# Side-chain swaps in a minibinder against a Bacillota nucleotidyltransferase

Target, a nucleotidyltransferase from Bacillota: MKKFDNFCLALENLNDVYNYDEPYENVVLTGLVALYEICFEQSWKAMKEILEYSGFEESATGSPRQVLKTAYKAGLIKDEKVWIEALASRNNVAHAYNKAIALDIVKAVRDRYYGMFEELKKEVEKKWI

Starting minibinder: SSPVIALLQRVIEGLEELLDDDEDDDGGGDDDDDDDEFNSRRLMRNMAQELREQAEAALREQQ

Predicted starting complex, target first:
Amino acid sequence: MKKFDNFCLALENLNDVYNYDEPYENVVLTGLVALYEICFEQSWKAMKEILEYSGFEESATGSPRQVLKTAYKAGLIKDEKVWIEALASRNNVAHAYNKAIALDIVKAVRDRYYGMFEELKKEVEKKWI
Amino acid sequence: SSPVIALLQRVIEGLEELLDDDEDDDGGGDDDDDDDEFNSRRLMRNMAQELREQAEAALREQQ
Repeated sequence: MKKFDNFCLALENLNDVYNYDEPYENVVLTGLVALYEICFEQSWKAMKEILEYSGFEESATGSPRQVLKTAYKAGLIKDEKVWIEALASRNNVAHAYNKAIALDIVKAVRDRYYGMFEELKKEVEKKWI
Repeated sequence: SSPVIALLQRVIEGLEELLDDDEDDDGGGDDDDDDDEFNSRRLMRNMAQELREQAEAALREQQ
């Protein structure tokens, strides 16, 4: 599956978040936020691909939020709340020129979102492909 | 070269891959609440440009 392969690559790249610590150079902080946004975008596109392949009603050509809801109902993701928080963080990337916002995003990636993405990868590899 | 350059190269590669993969869904929705996808592509393209420039500047300073 092409989108899932792209997600796995994006997740490998996102692991780089653990190779840096505060204080961040500005360019590093910007890069880590970008890796997160890329990984999140690839993750929901991969979910959409998997759900469509599996015969779920996805007329949902629509929003990432709809894809996440369907993925939760289908059992592809287990914790809808963390994924909705991650979507909010992805939307907040537009404001990551603000250092405090960028730092909050990177901290959430290190503490919560990286593990969330890994769970999706493992679930897909184990049960859906 | 430096670890920062490697990070920026990974970001640029990821952005290019994501933008190359946007065949259908990017403009297909009729739902304005999902402007986030259009804004994300534009944001990512702008970030790639800025990161490329920062990587080049960092290389000049290492000389």

All structures and binding effects described here were computed, and none was measured.

## V11I

The first candidate carried V11I in binder helix 1, and its predicted affinity decreased. In the parent, the best design so far, Val11 rested against target Gly31, Ala34 and Leu35. With isoleucine, the binder could not be placed reliably. Glycine and alanine let a partner helix come very close, so there may have been no room for an extra carbon.

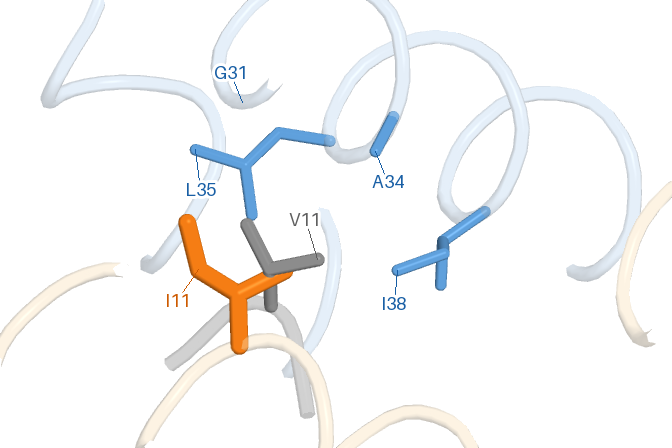
V11I beside target Gly31, Ala34, Leu35 and Ile38, with the old side chain gray, the new one orange and target residues blue. In every panel, a dashed line is a polar contact in that particular model; the text goes by what most predictions agree on, which may be fewer bonds.

## D21K

Reversing a charge in helix 1 with D21K left predicted affinity about the same. Binder Asp21 had formed a salt bridge with target Lys2 and a hydrogen bond with target Asn6, whereas Lys21 found no lasting partner. Those polar links apparently added little, as often happens where water competes for them. The parent was retained.

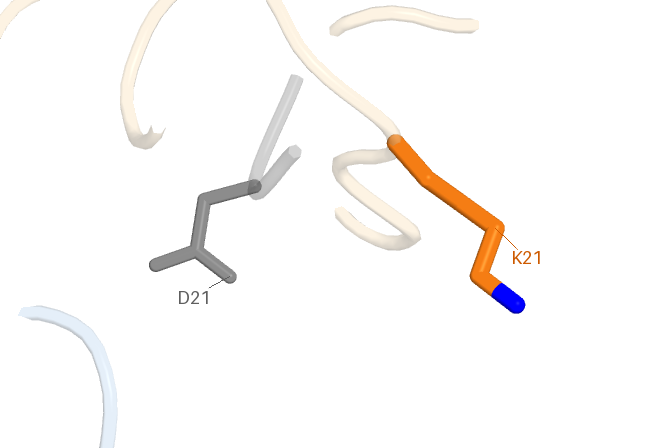
D21K, with the old binder laid onto the new pose and no target residue near enough to draw.

## R10D + D21Q

Two helix 1 swaps, R10D + D21Q, together had little effect on predicted affinity. Binder Arg10 had lain against target Asn13 and paired with target Asp16. Asp10 still touched Asn13 but put a negative charge near Asp16. Binder Gln21 gave up the links to target Lys2 and Asn6, instead touching Lys3 and hydrogen bonding to Gln42.

The pose also moved, and binder Glu17 gained a hydrogen bond to target Asn6. Gains may have offset losses, but the two swaps could not be judged separately. Neither was kept.

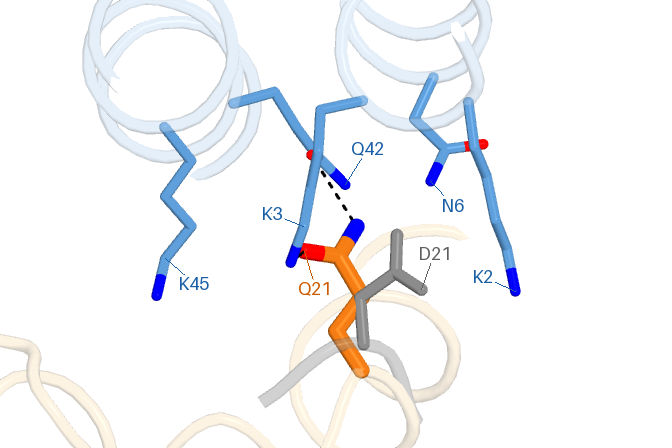
The D21Q swap, shown with target Lys2, Lys3, Asn6, Gln42 and Lys45.

## L43M

In helix 2, L43M was expected to neither help nor hurt. Binder Leu43 had covered target Val93 and Ala94, while the unbranched methionine kept only Ala94. The Val93 contact seemed dispensable, and the parent stayed as it was.

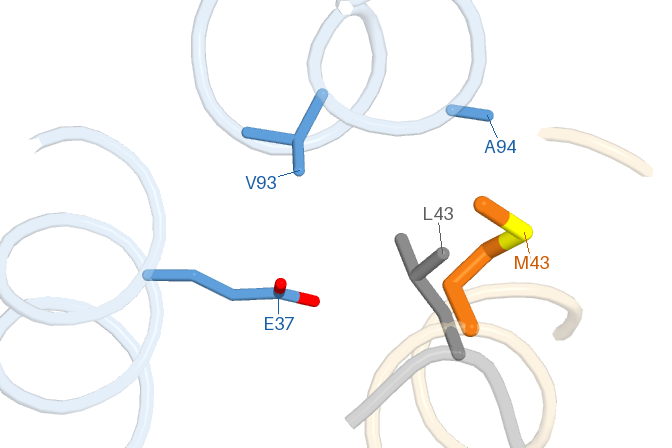
L43M with target Glu37, Val93 and Ala94.

## S40L

Predicted affinity decreased with S40L, also in helix 2. Binder Ser40 had hydrogen bonded to target Glu37, and the leucine candidate gave no dependable pose. Leucine lacks the hydroxyl and is much larger, so it may have crowded a charged patch while offering it no polar partner. The swap was dropped.

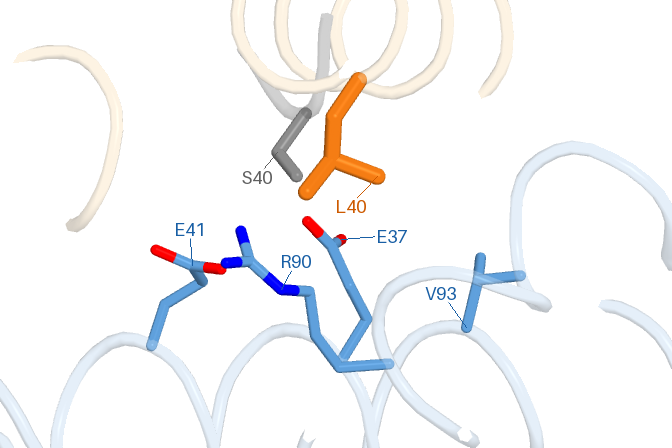
S40L among target Glu37, Glu41, Arg90 and Val93.

## L43K

Placing a charge in helix 2 with L43K made no clear difference to predicted affinity. The binder's leucine had touched target Val93 and Ala94, but lysine made no consistent contact. Together with the methionine result, this suggested that the position contributed little to the interface. Leu43 remained.

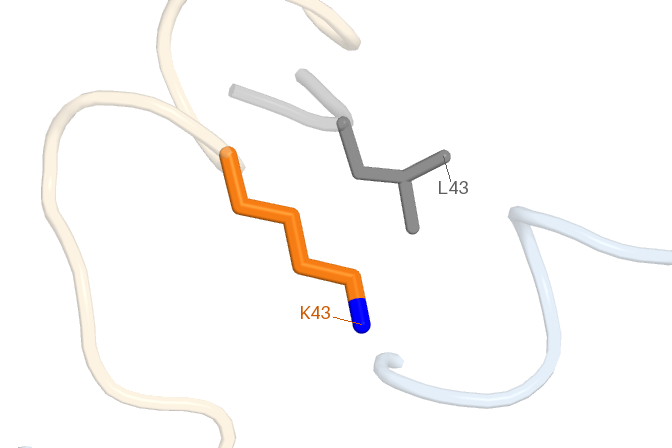
L43K, with the old binder overlaid on the new pose and no target residue close enough to show.

## L7K

The helix 1 swap L7K was expected to hurt severely. Binder Leu7 had nestled among target Tyr20, Val28 and Leu35, and with lysine the modelled binding arrangement became uncertain. Burying a charged group among nonpolar side chains costs it its surrounding water, a likely reason for the large loss. The same substitution had been tolerated at binder position 43, so the setting evidently mattered. Leucine was retained.

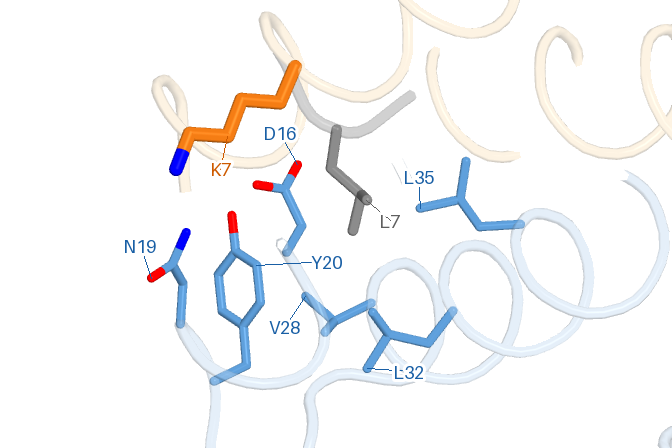
L7K surrounded by target Asp16, Asn19, Tyr20, Val28, Leu32 and Leu35.

## E17L

With E17L in helix 1, predicted affinity increased. Binder Glu17 had only grazed target Asn6 and Gln42, and Leu17 brushed the same residues along with target Leu9. Elsewhere, binder Met44 gained contact with target Ala34.

Such light contacts did not fully explain the gain. Leucine may have suited the edge of the interface better than a charge without a partner, or it may have steadied the helix. This candidate became the parent.

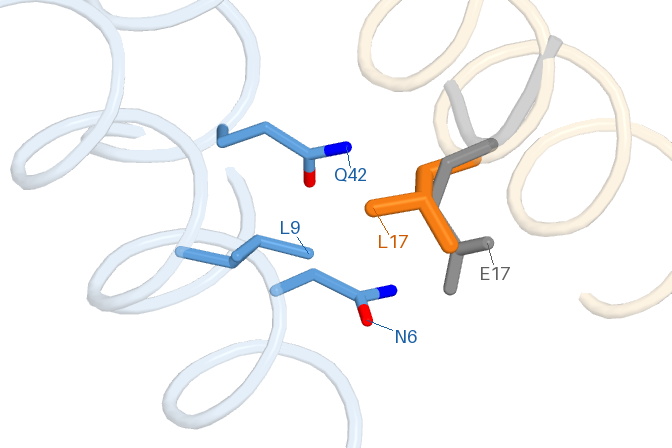
E17L near target Asn6, Leu9 and Gln42.

## M44A

Shortening a helix 2 side chain with M44A decreased predicted affinity. In the parent, binder Met44 reached target Ala34 and Glu37, but the alanine candidate had no trustworthy placement. A long, flexible methionine can fill uneven space between helices, and alanine probably left that space empty. Met44 was kept.

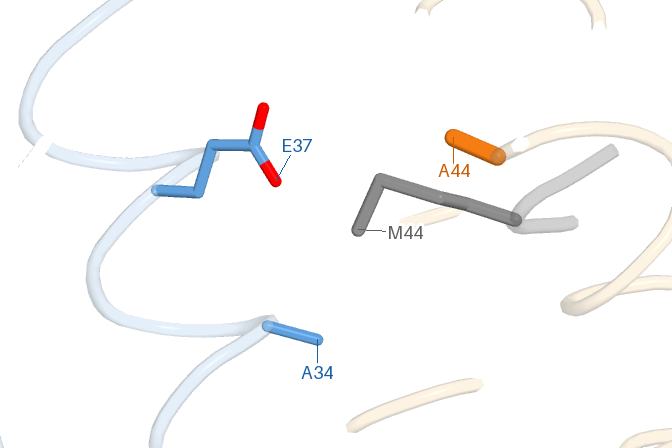
M44A laid onto the parent's pose, with target Ala34 and Glu37.

## N39F

N39F, in helix 2, was expected to hurt. Binder Asn39 had no regular contact with the target, and the phenylalanine candidate could not be positioned with confidence. No lost contact accounted for the result, although a large exposed ring might have disturbed the binder's own structure. The parent was unchanged.

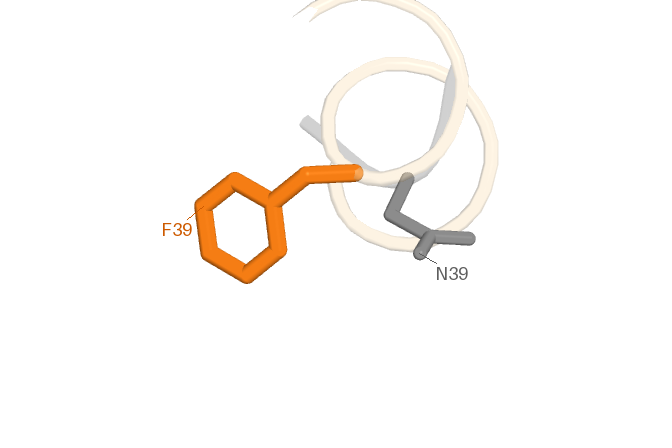
N39F laid onto the parent's pose, with no target residue within drawing range.

## R10K + M47S

Combining R10K in helix 1 with M47S in helix 2 increased predicted affinity. Binder Lys10 did what arginine had done, lying against target Asn13 and Asp16 and forming a salt bridge with the latter. Binder Met47, which had touched target Ala34 in the starting design, had no stable contact in this parent, and neither did its replacement.

The binder settled into a different pose, and its Met44 lost contact with target Ala34. The contacts gave no clear reason for the gain, and neither swap could be credited alone. Both passed into the new parent.

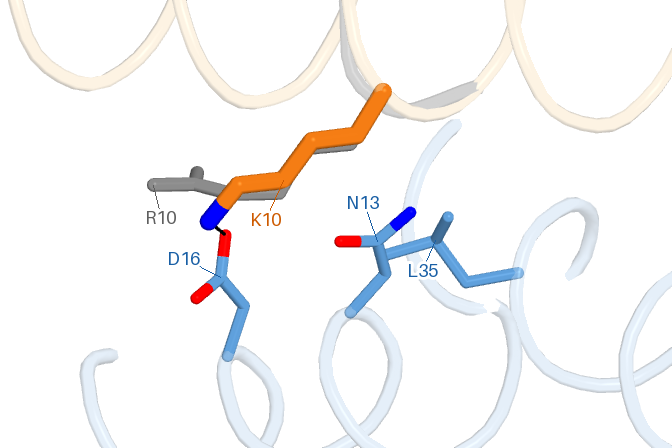
The R10K swap with target Asn13, Asp16 and Leu35.

## L8A

Predicted affinity decreased when L8A trimmed a side chain in helix 1. Binder Leu8 had leaned on target Val27, whereas alanine made no sustained contact, and the pose changed. The leucine's reach probably helped to hold the helix against this nonpolar spot. The swap was not adopted.

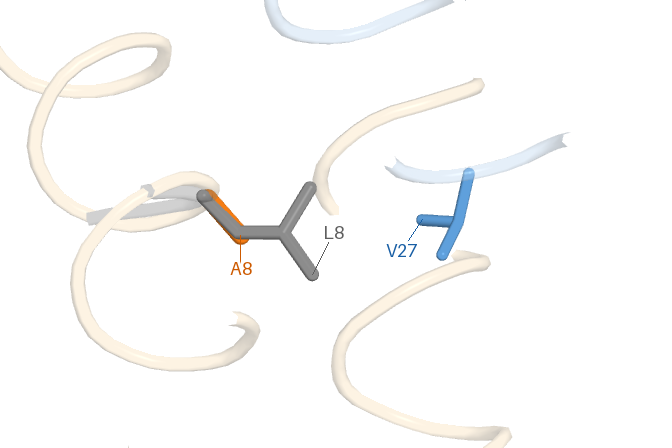
L8A opposite target Val27.

## V4A

Near the start of helix 1, V4A was expected to hurt. Binder Val4 had also rested on target Val27, while Ala4 only skimmed Tyr20, Val27 and Val28. Binder Leu7 picked up a contact with target Leu32, but that apparently did not compensate. As with L8A, removing nonpolar bulk around target Val27 seemed costly, and the parent was retained.

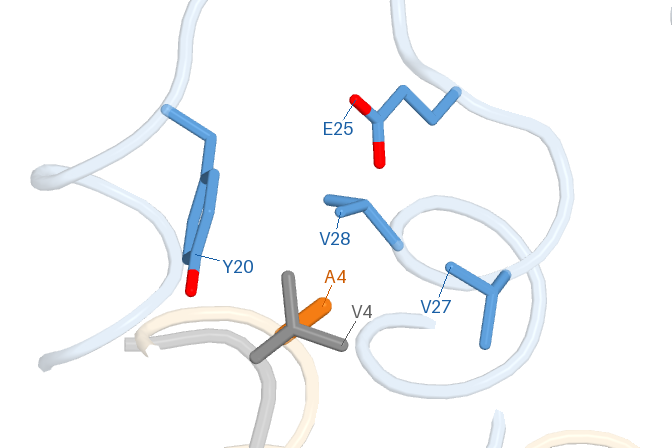
V4A with target Tyr20, Glu25, Val27 and Val28.

## Q54Y

The helix 2 swap Q54Y increased predicted affinity. Binder Gln54 had no persistent contact in the parent, but Tyr54 lay against target Val27 and Thr30. Its broad ring plausibly covered their methyl groups better than a flexible amide could.

Other contacts changed too. Binder Leu17 met target Asn6, binder Glu37 met target Ser63, and binder Ser47 hydrogen bonded to target Glu37. Meanwhile, binder Asp21 let go of target Lys3 and Asn6, and binder Asp24 lost a salt bridge with target Lys2. The ring's own packing may therefore have been only part of the benefit. The candidate became the parent.

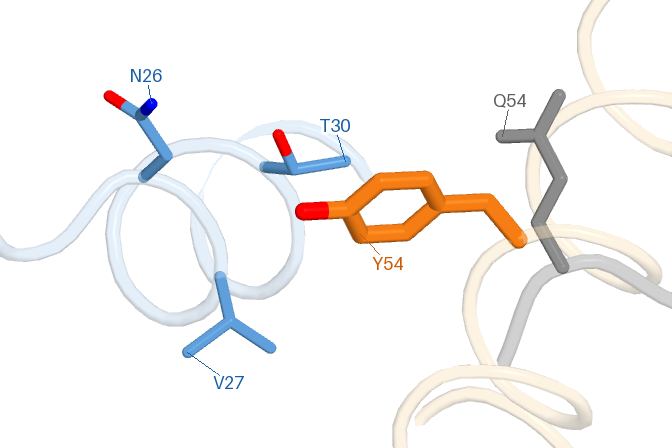
Q54Y alongside target Asn26, Val27 and Thr30.

## L15D

L15D, in helix 1, sharply decreased predicted affinity. Binder Leu15 had sat against target Ile38, which Asp15 scarcely reached. A short, charged side chain is a poor partner for isoleucine, and aspartate also tends to destabilize helices.

The pose moved, separating binder Val4 from target Val27, binder Ser47 from target Glu37, and binder Leu51 from target Ala34. New contacts joined binder Asp20, Asp21 and Leu51 to target Lys2, Lys3 and Thr30, respectively, but even the salt bridge to Lys2 appeared unable to repay the losses. Leu15 stayed.

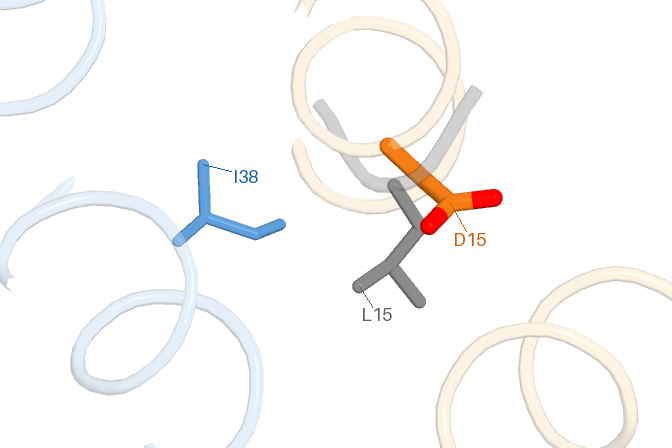
L15D next to target Ile38.

## K10N

Predicted affinity held roughly steady with K10N in helix 1. Binder Asn10 kept the contact with target Asn13 but lost lysine's packing and salt bridge with target Asp16. This agreed with the earlier tolerance of aspartate here, in combination with D21Q, and suggested that the charge pair was optional. Lys10 remained in the parent.

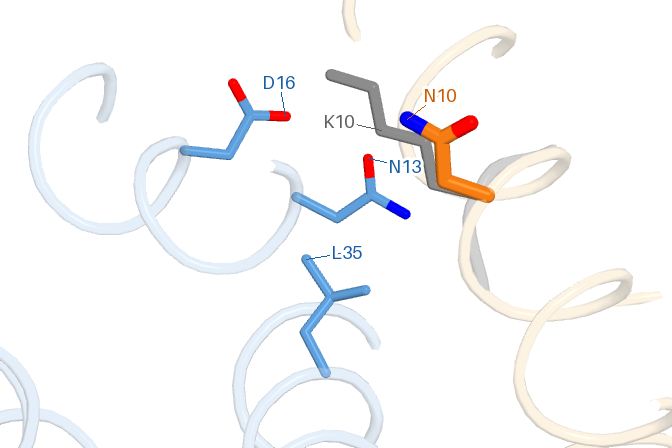
K10N with target Asn13, Asp16 and Leu35.

## E50A

E50A, in helix 2, was expected to help. Neither glutamate nor alanine at binder position 50 made a steady contact with the target, so direct interactions did not explain the improvement. Alanine favors helix formation, and removing a charge from this very acidic binder may have reduced repulsion. The swap was carried forward.

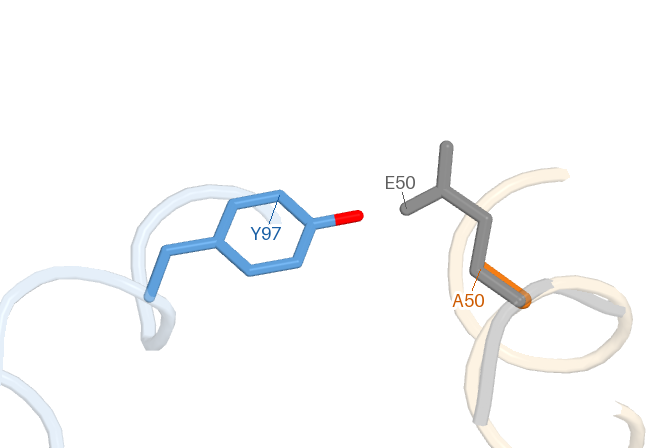
E50A and target Tyr97.

## E37A

The helix 2 swap E37A left predicted affinity essentially unchanged. Binder Ala37 touched target Ser63, in a loop, just as glutamate had, and binder Ser40 gained a contact with target Pro64. The binder's carboxylate seemed unnecessary at this position, but removing it brought no advantage, so the parent was kept.

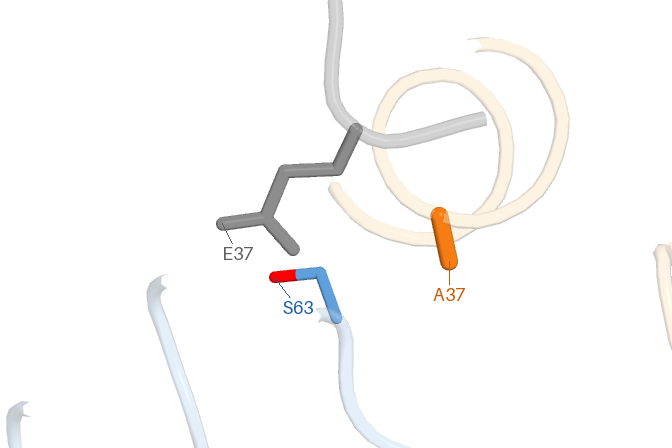
E37A with target Ser63, the old binder laid onto the new pose.

## The resulting design

The best design carried R10K + E17L + M47S + E50A + Q54Y. Its predicted affinity was far higher than that of the starting design, and its interface was modelled with confidence.

Final minibinder: SSPVIALLQKVIEGLELLLDDDEDDDGGGDDDDDDDEFNSRRLMRNSAQALREYAEAALREQQ

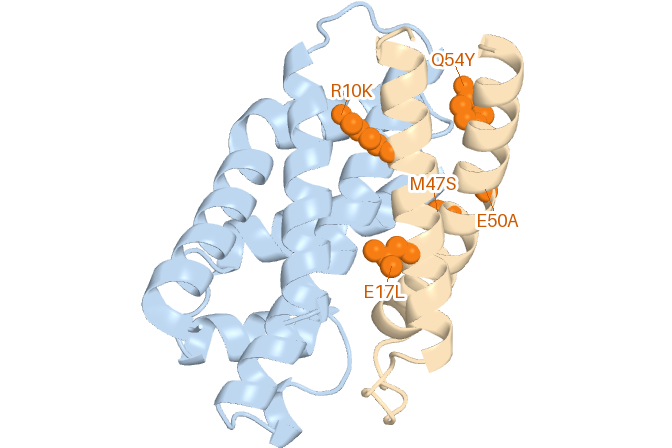
The whole final complex, with the target pale blue, the binder pale orange and side chains that differ from the start as orange spheres.

## What the predictions favor against this target

The predictions favored a closely fitted nonpolar face on binder helix 1. Leu7 against target Tyr20, Val28, Gly31 and Leu35, and Leu15 against target Ile38, appeared most important, since a charge at either position caused the largest predicted losses. Between them, binder position 11 preferred valine to the larger isoleucine opposite target Gly31, Ala34 and Leu35. Binder Val4 and Leu8 needed more bulk than alanine to cover target Val27. Leucine was preferred to glutamate at binder position 17, near target Asn6.

On helix 2, the predictions favored an aromatic Tyr54 over target Val27 and Thr30, and a long Met44, which finally lay against target Glu41. Small residues fitted at binder positions 40, 47 and 50. Ser40 ended up hydrogen bonded to target Arg90 and Ser47 to target Glu37, although M47S was never tested alone. Binder Leu18 and Leu51 added packing, and Pro3 a backbone hydrogen bond to target Tyr20, but none of them was varied.

Binder positions 10, 21, 37 and 43 tolerated changes in charge, and the salt bridges tested seemed to matter less than nonpolar fit. The changes to avoid, according to the predictions, were placing charges in the nonpolar face, shrinking the side chains that filled it, enlarging Val11, and introducing bulky hydrophobic residues at binder positions 39 and 40.